Client: The target is a YbaK/aminoacyl-tRNA synthetase-associated domain-containing protein.

Target sequence: MTVARVENQLFRFKPAVQLDPQRIVDELGGKRSGQYVMLSLVAPRATLLVDLEGKIIVHGCRKQDLAHLAAKEVMLRLGEDESGMTFEVGPVVASFDFESPVSLEGVPDLFPEAVLDSELDCLRIDDHKHEIKLLLFRNGRGIATESRHVKLVAMAARRWKQRLSDENLLG

Starting minibinder: MEEILEDQEKLMEDFEEVLLKEGKRKSESLRKILRDDDEDESPEEEKKLKKKVFKLMFLLPKVFLRSIKPWLVNI

Here is the predicted structure of the unmutated complex.
Amino acid sequence: MTVARVENQLFRFKPAVQLDPQRIVDELGGKRSGQYVMLSLVAPRATLLVDLEGKIIVHGCRKQDLAHLAAKEVMLRLGEDESGMTFEVGPVVASFDFESPVSLEGVPDLFPEAVLDSELDCLRIDDHKHEIKLLLFRNGRGIATESRHVKLVAMAARRWKQRLSDENLLG
Amino acid sequence: MEEILEDQEKLMEDFEEVLLKEGKRKSESLRKILRDDDEDESPEEEKKLKKKVFKLMFLLPKVFLRSIKPWLVNI
């Protein structure tokens, strides 16, 4: 059974209070990037982006609890109330393993959504059904780089494993 | 409108630098994904693996940023 392992998960938090991004620059050592402010945390390790509306995007956490902790740390350091803070889950990066090699050269002839990258010796796959993009390597391992949920990565990987197996391209 | 687009481009550039640094720290994870399961550890095979890891470290940030940009800035 093909499973997916989360490598990175994005989150966006919306504090109930209005944050001023400039305070993150002035008080927490954040760095301007246009109208956004970037801040690096070490514990938990994360990169935070704060937009003009005061929303906090958290990058570099594998789990929601760690991302929540990162956002709460910012609120605590600013002396702001984190009560009522909501969030949404963003894109995930995940890895998967077919546990069988793939005959990459045969795939694009049968599946137009798969393109061979000869430099990386992998397939770039646009899975429209799951709205996900995959990199699939010759050894049968891969990376999903655009998905909203790790379960969708697992479903897409299982779908592609089956489709390739049906065409005798695994093994 | 043009100022908003320039701000988005600056963010993408700066965030790409963050992702590149992260990729360097996670190079062992990428090696595990890319390494074949055979027992051939010749210098030539190791060189090919290092080349693949290096290219992926630069490719993944760009692919990731392109895919998340609508989500990241469309609020």
């Amino acid at each position: 059974m093909t499973v997916a392992r989360v490598e990175n998960q994005l989150f966006r938090f919306k504090p109930a209070v209005q944050l001023d991004p400039q305070r993150i620059v002035d008080e927490l050592g954040g760095k301007r990037s246009g109208q956004y402010v970037m801040l690096s945390l070490v514990a938990p390790r994360a990169t935070l982006l704060v937009d003009l509306e005061g929303k906090i995007i958290v990058h570099g956490c594998r789990k929601q609890d760690l991302a929540h902790l990162a956002a709460k740390e910012v609120m605590l350091r600013l002396g702001e109330d984190e009560s009522g803070m909501t969030f949404e889950v963003g894109p995930v990066v995940a890895s998967f393993d077919f546990e069988s090699p793939v005959s990459l050269e045969g795939v694009p002839d049968l599946f137009p959504e798969a393109v061979l990258d000869s430099e990386l010796d992998c397939l770039r796959i646009d899975d429209h059904k799951h709205e996900i993009k995959l990199l699939l390597f010759r050894n049968g391992r891969g990376i999903a780089t655009e998905s909203r949920h790790v379960k969708l990565v697992a479903m897409a990987a299982r779908r592609w494993k089956q489709r390739l197996s049906d065409e005798n391209l695994l093994g | 409108m043009e100022e908003i687009l320039e701000d988005q481009e600056k963010l993408m550039e700066d965030f790409e630098e963050v992702l590149l640094k992260e990729g360097k720290r996670k190079s062992e994870s990428l090696r595990k994904i890319l390494r074949d399961d055979d027992e051939d550890e010749s210098p030539e095979e190791e060189k090919k693996l290092k080349k693949k890891v290096f290219k992926l470290m630069f490719l993944l940030p760009k692919v990731f940023l392109r895919s998340i940009k609508p989500w990241l800035v469309n609020i």

Consultant: Every structure and binding outcome here is computed, not measured.

Client: What does Val18→Pro do in the binder's first helix?

Consultant: It ranks far worse. Val18 rests against the target's Met38 and Thr47, while proline keeps only Met38. Farther along the helix, binder Asp7 loses hold of target Gly34 and Gln35. Proline lacks the backbone NH that a helix needs, so it probably distorts this part of the binder. The starting sequence remains the working design.

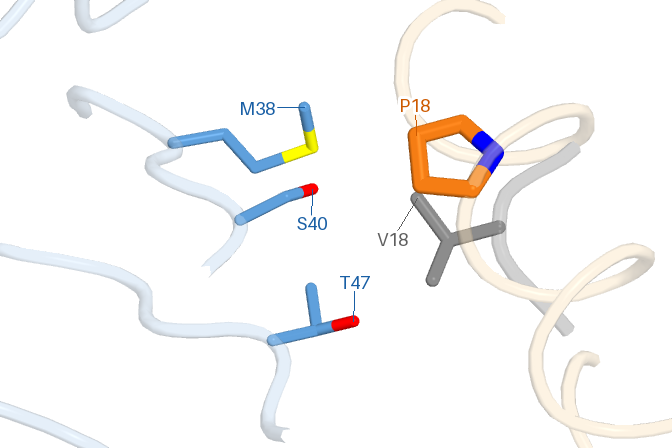
Val18→Pro beside target Met38, Ser40 and Thr47, with the old side chain gray, the new one orange and target residues blue. Each close-up shows one of several predicted models, with close polar atoms joined by dashes; the text counts only contacts that most of the models share.

Client: And Arg35→Phe, in the loop between the binder's helices?

Consultant: The ranking is about the same. Arg35 uses its backbone to hydrogen bond with target Asn139 and Arg141. Phenylalanine keeps the Arg141 bond, drops the other and leans on target Phe137, while binder Ile33 lets go of that ring. The trades seem to cancel, and Arg35 stays.

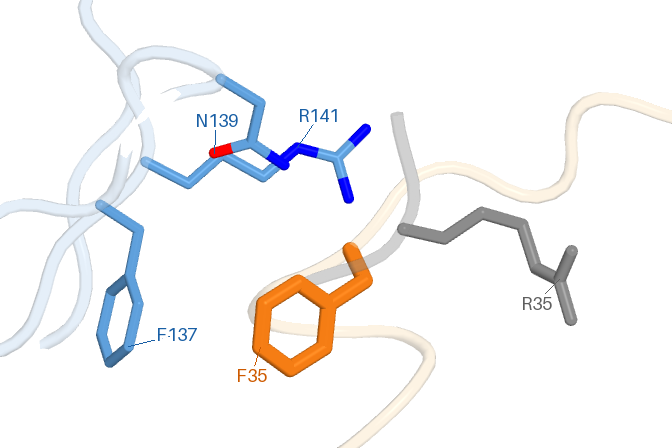
Arg35→Phe with target Phe137, Asn139 and Arg141.

Client: What about Leu11→Val in the first helix?

Consultant: Predicted binding hardly moves. Leu11 lies against target Tyr36, Met38 and Leu49, and its backbone bonds to Ser33. The shorter valine reaches only Tyr36, so filling this hydrophobic patch completely appears unnecessary. The substitution is not carried forward.

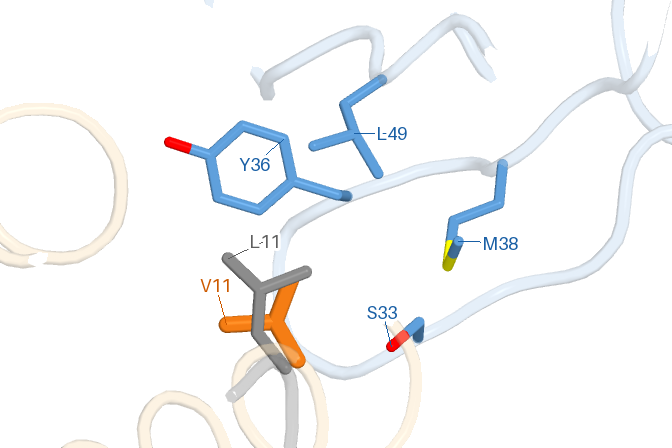
Leu11→Val with target Ser33, Tyr36, Met38 and Leu49.

Client: How does Leu72→Ile fare, in the second helix?

Consultant: It ranks level with the working design. Like leucine, isoleucine touches target Ile57 and makes a backbone hydrogen bond to Arg12, although it misses Leu49. A differently branched hydrophobic side chain seems to serve about as well. Leu72 is retained.

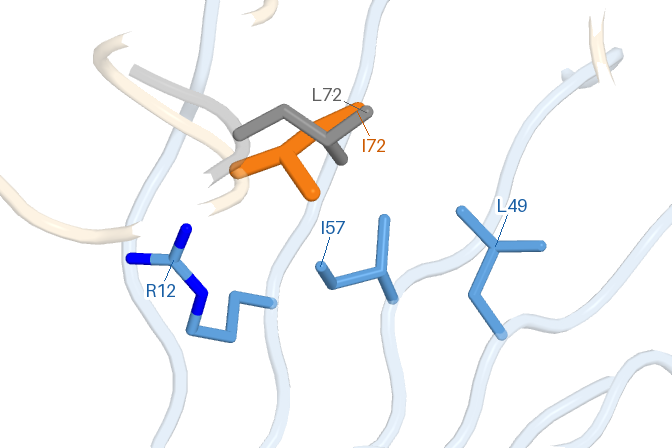
Leu72→Ile with target Arg12, Leu49 and Ile57.

Client: What happens with Phe64→Tyr, on that same helix?

Consultant: There is no clear change in rank. Phe64 sits against target Leu10 and Val93. Tyrosine keeps Val93, exchanges Leu10 for His59 and hydrogen bonds to Asn8 and His59. The polar gains may just offset the lost hydrophobic contact, and the working design keeps phenylalanine.

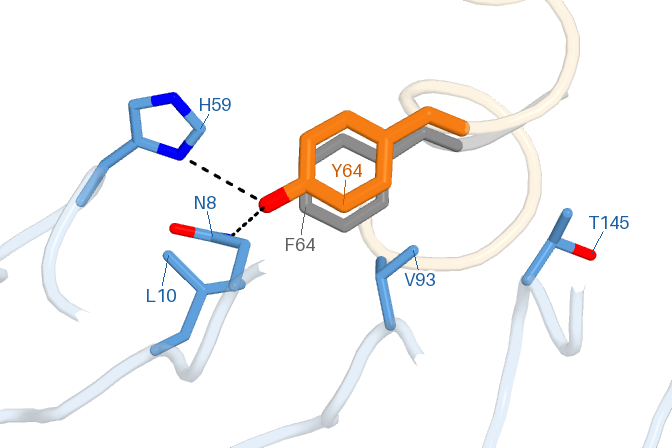
Phe64→Tyr with target Asn8, Leu10, His59, Val93 and Thr145.

Client: And Leu56→Phe, earlier in the second helix?

Consultant: Binding is predicted to stay much as it is. Leu56 contacts target Phe137, and the larger ring also reaches Leu120. Meanwhile, binder Lys55 no longer nestles against target Glu119. There is apparently room for an aromatic residue but no net reward, so leucine stays.

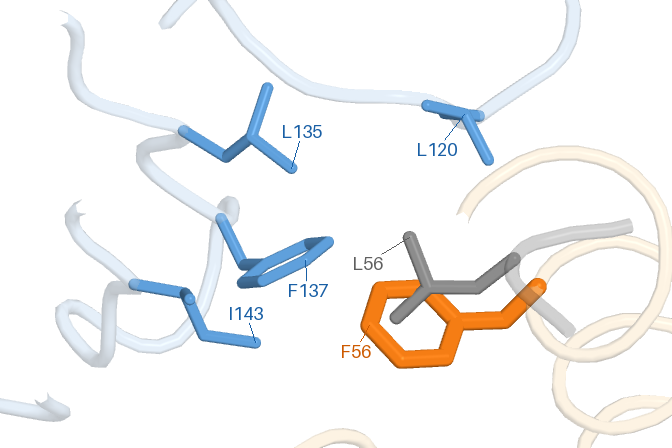
Leu56→Phe with target Leu120, Leu135, Phe137 and Ile143.

Client: What does Glu3→Tyr do near the binder's N-terminus?

Consultant: It leaves the ranking essentially unchanged. Neither side chain makes a lasting contact with the target, which probably explains why exchanging a charge for a ring matters so little. It is not adopted.

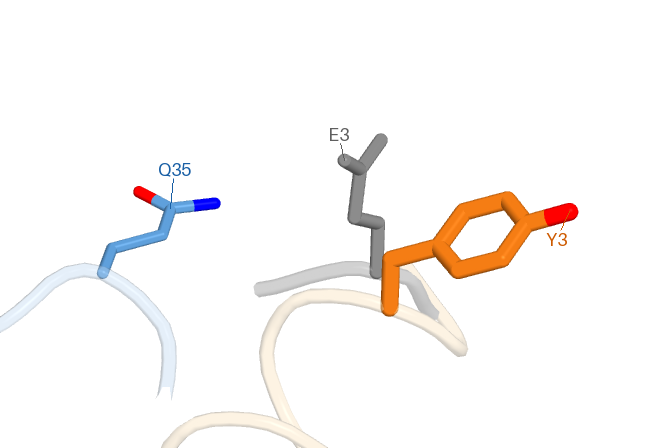
Glu3→Tyr with target Gln35.

Client: How about Leu30→Ile, late in the first helix?

Consultant: This variant ranks about the same. Leu30 only grazes target Ile143, and isoleucine has no consistent partner, so there seems to be little at stake. The working design is still the starting sequence.

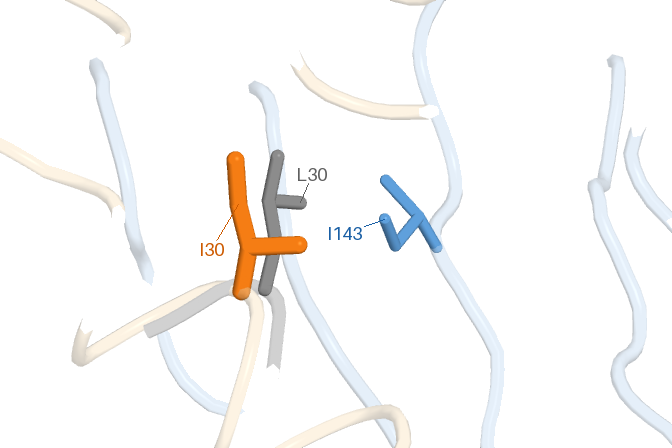
Leu30→Ile with target Ile143.

Client: And its neighbor, Ser29→Arg?

Consultant: That is predicted to boost binding. Serine just brushes target Glu7. Arginine forms a salt bridge with it, hydrogen bonds to Ser95 and lies along Arg5. Its length and positive charge likely let it use strand residues that serine can scarcely reach, outweighing any repulsion from Arg5. The working design now carries Arg29.

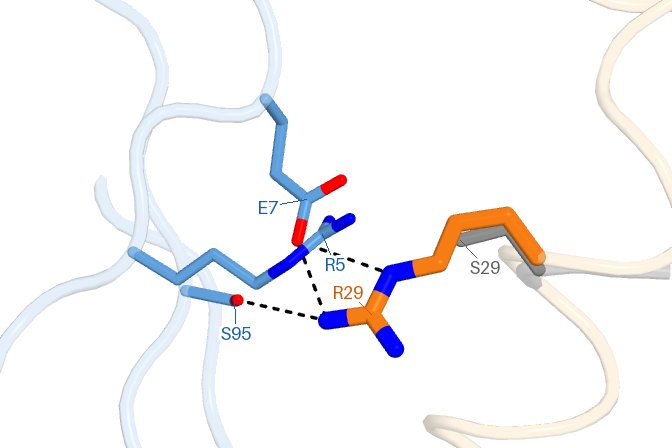
Ser29→Arg with target Arg5, Glu7 and Ser95.

Client: On that background, what does Asp14→Glu do in the first helix?

Consultant: It makes no appreciable difference to the rank. Both acids touch target Ser33 and hydrogen bond to it, so the extra length seems tolerated. Some hydrogen bonds elsewhere change, including the loss of one from binder Glu22 to target His59. Asp14 stays.

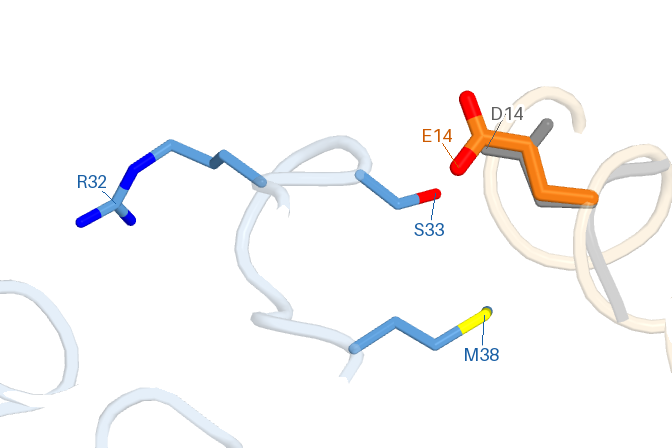
Asp14→Glu with target Arg32, Ser33 and Met38.

Client: What about Asp36→Thr in the binder's loop?

Consultant: Predicted binding holds steady. Either residue only skims target Asn139, which suggests that the negative charge here contributes little. The working design is unchanged.

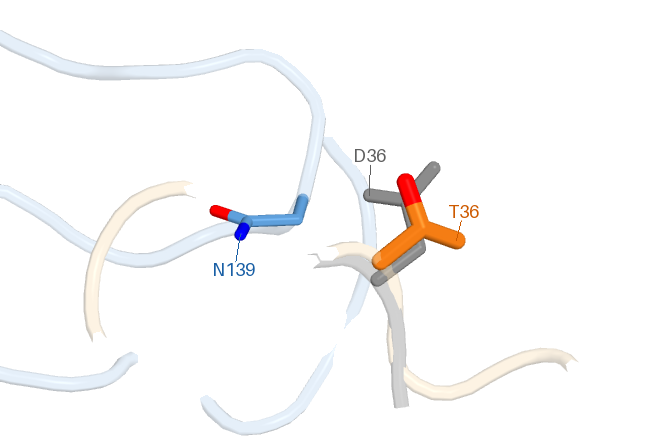
Asp36→Thr with target Asn139.

Client: How does Leu72→Asp compare, in the second helix?

Consultant: It ranks worse. Aspartate gains a salt bridge with target Arg12, but gives up leucine's contacts with Leu49 and Ile57 and comes close to the like-charged Asp51. Since isoleucine is tolerated here, the likely problem is replacing a hydrophobic side chain with an acid, a cost the salt bridge does not repay. Leucine is kept.

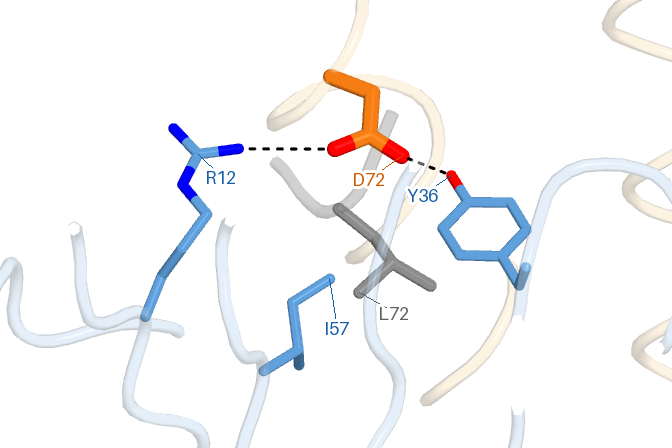
Leu72→Asp with target Arg12, Tyr36 and Ile57, the old binder overlaid on the new pose.

Client: And Glu22→Leu, in the middle of the first helix?

Consultant: This is predicted to diminish binding sharply. Glu22 hydrogen bonds to target His59, whereas leucine can only press against His59 and Thr47. Binder Leu72 also slips off target Leu49. The site may prefer a polar residue, but the Asp14→Glu variant loses the same hydrogen bond without penalty, so the contacts do not fully explain so large a drop. Glu22 remains.

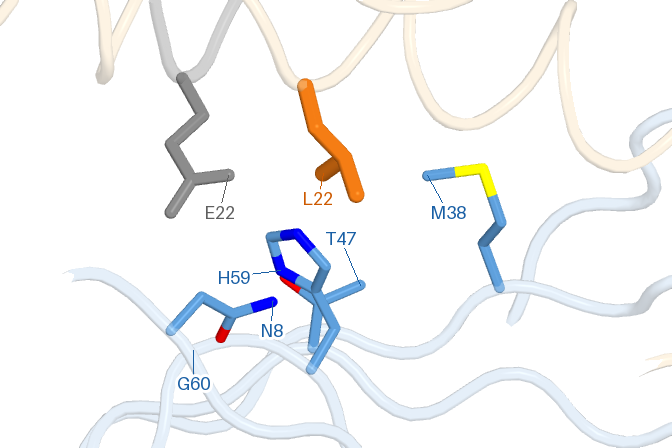
Glu22→Leu with target Asn8, Met38, Thr47, His59 and Gly60.

Client: What does Leu19→Met do, one helical turn away?

Consultant: It ranks better. Both residues lie against target His59, and the contact changes appear on the binder's second helix. There, Phe64 gains target Pro91 and Glu146, while Ile68 trades target Leu10 for Glu146. Flexible methionine may let that helix settle differently, though its own contacts do not account for the gain. Met19 joins Arg29 in the working design.

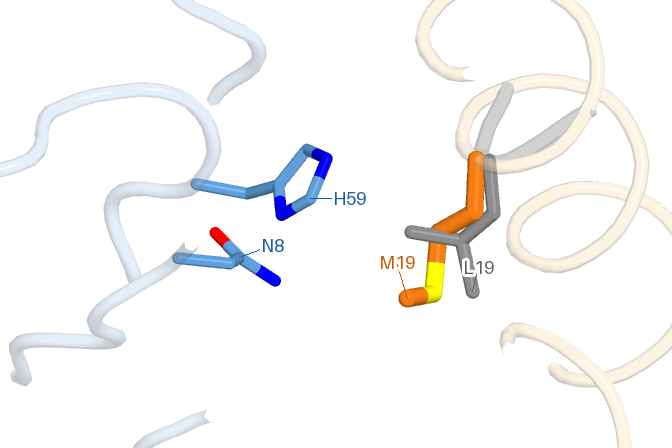
Leu19→Met with target Asn8 and His59.

Client: With Met19 and Arg29 in place, what does Phe64→Tyr do?

Consultant: Here it is predicted to diminish binding. Phe64 now touches target Leu10, Pro91, Val93 and Glu146. Tyrosine retains only Val93 of these, adding contact with His59 and a hydrogen bond to Asn8, but without its earlier hydrogen bond to His59. Binder Lys55 also loses its salt bridge to target Glu119. Tyrosine plausibly has more to lose and less to gain than in the starting design, where it is neutral. Phe64 stays.

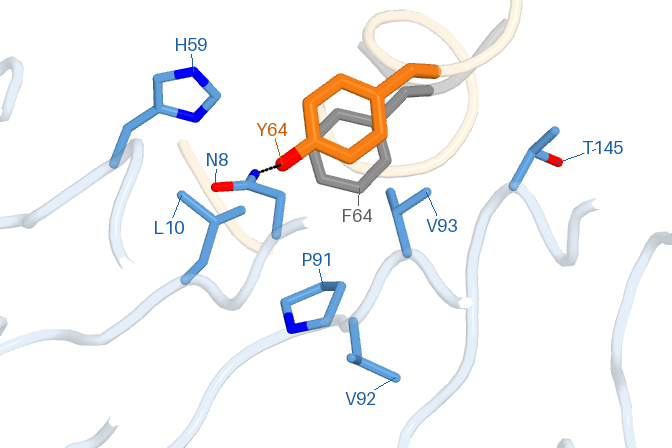
Phe64→Tyr with target Asn8, Leu10, His59, Pro91, Val92, Val93 and Thr145.

Client: Which design comes out best overall?

Consultant: The one with Leu19→Met + Ser29→Arg. It ranks better than the start, and its interface is predicted with confidence.

Final sequence: MEEILEDQEKLMEDFEEVMLKEGKRKSERLRKILRDDDEDESPEEEKKLKKKVFKLMFLLPKVFLRSIKPWLVNI

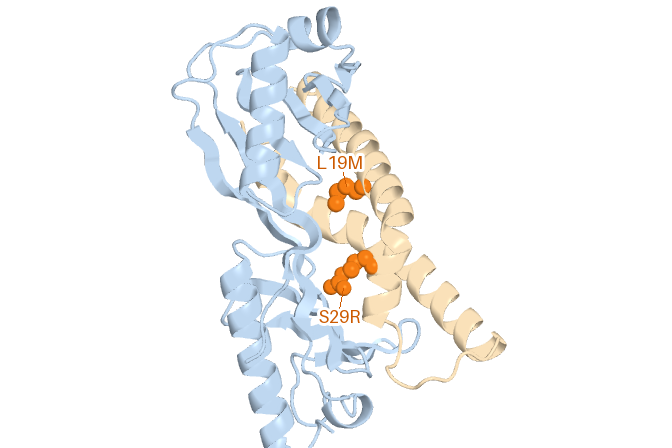
The final complex, with the target pale blue, the binder pale orange and the side chains that differ from the start as orange spheres.

Client: So what does this target want from a binder?

Consultant: The predictions favor hydrophobic side chains across the target's strands, supported by well-placed polar ones. On the binder's first helix, that means valine at 18 against target Met38 and Thr47, with methionine at 19 and glutamate at 22 beside target His59. At 29, they favor a long, positive arginine that reaches target Glu7 and Ser95. Binder position 11 accepts leucine or valine, and 14 accepts either acid.

On the second helix, they favor phenylalanine at 64 against target Leu10, Pro91 and Val93, and leucine or isoleucine at 72 against target Ile57. Position 56 takes leucine or phenylalanine next to target Phe137.

Other modelled contacts are not tested by substitution. Binder Trp71 spans target Leu10, Arg12, Ile57, Gly90 and Pro91, while binder Asp37, Lys52 and Lys55 form salt bridges with target Arg141, Asp121 and Glu119, respectively. The substitutions tried at binder positions 3, 30, 35 and 36 offer no predicted gain.

The predictions argue most strongly against proline within the helix at 18 and leucine in place of Glu22. They also disfavor aspartate at 72 and, in the final design, tyrosine at 64, both of which give up hydrophobic contacts for a polar one.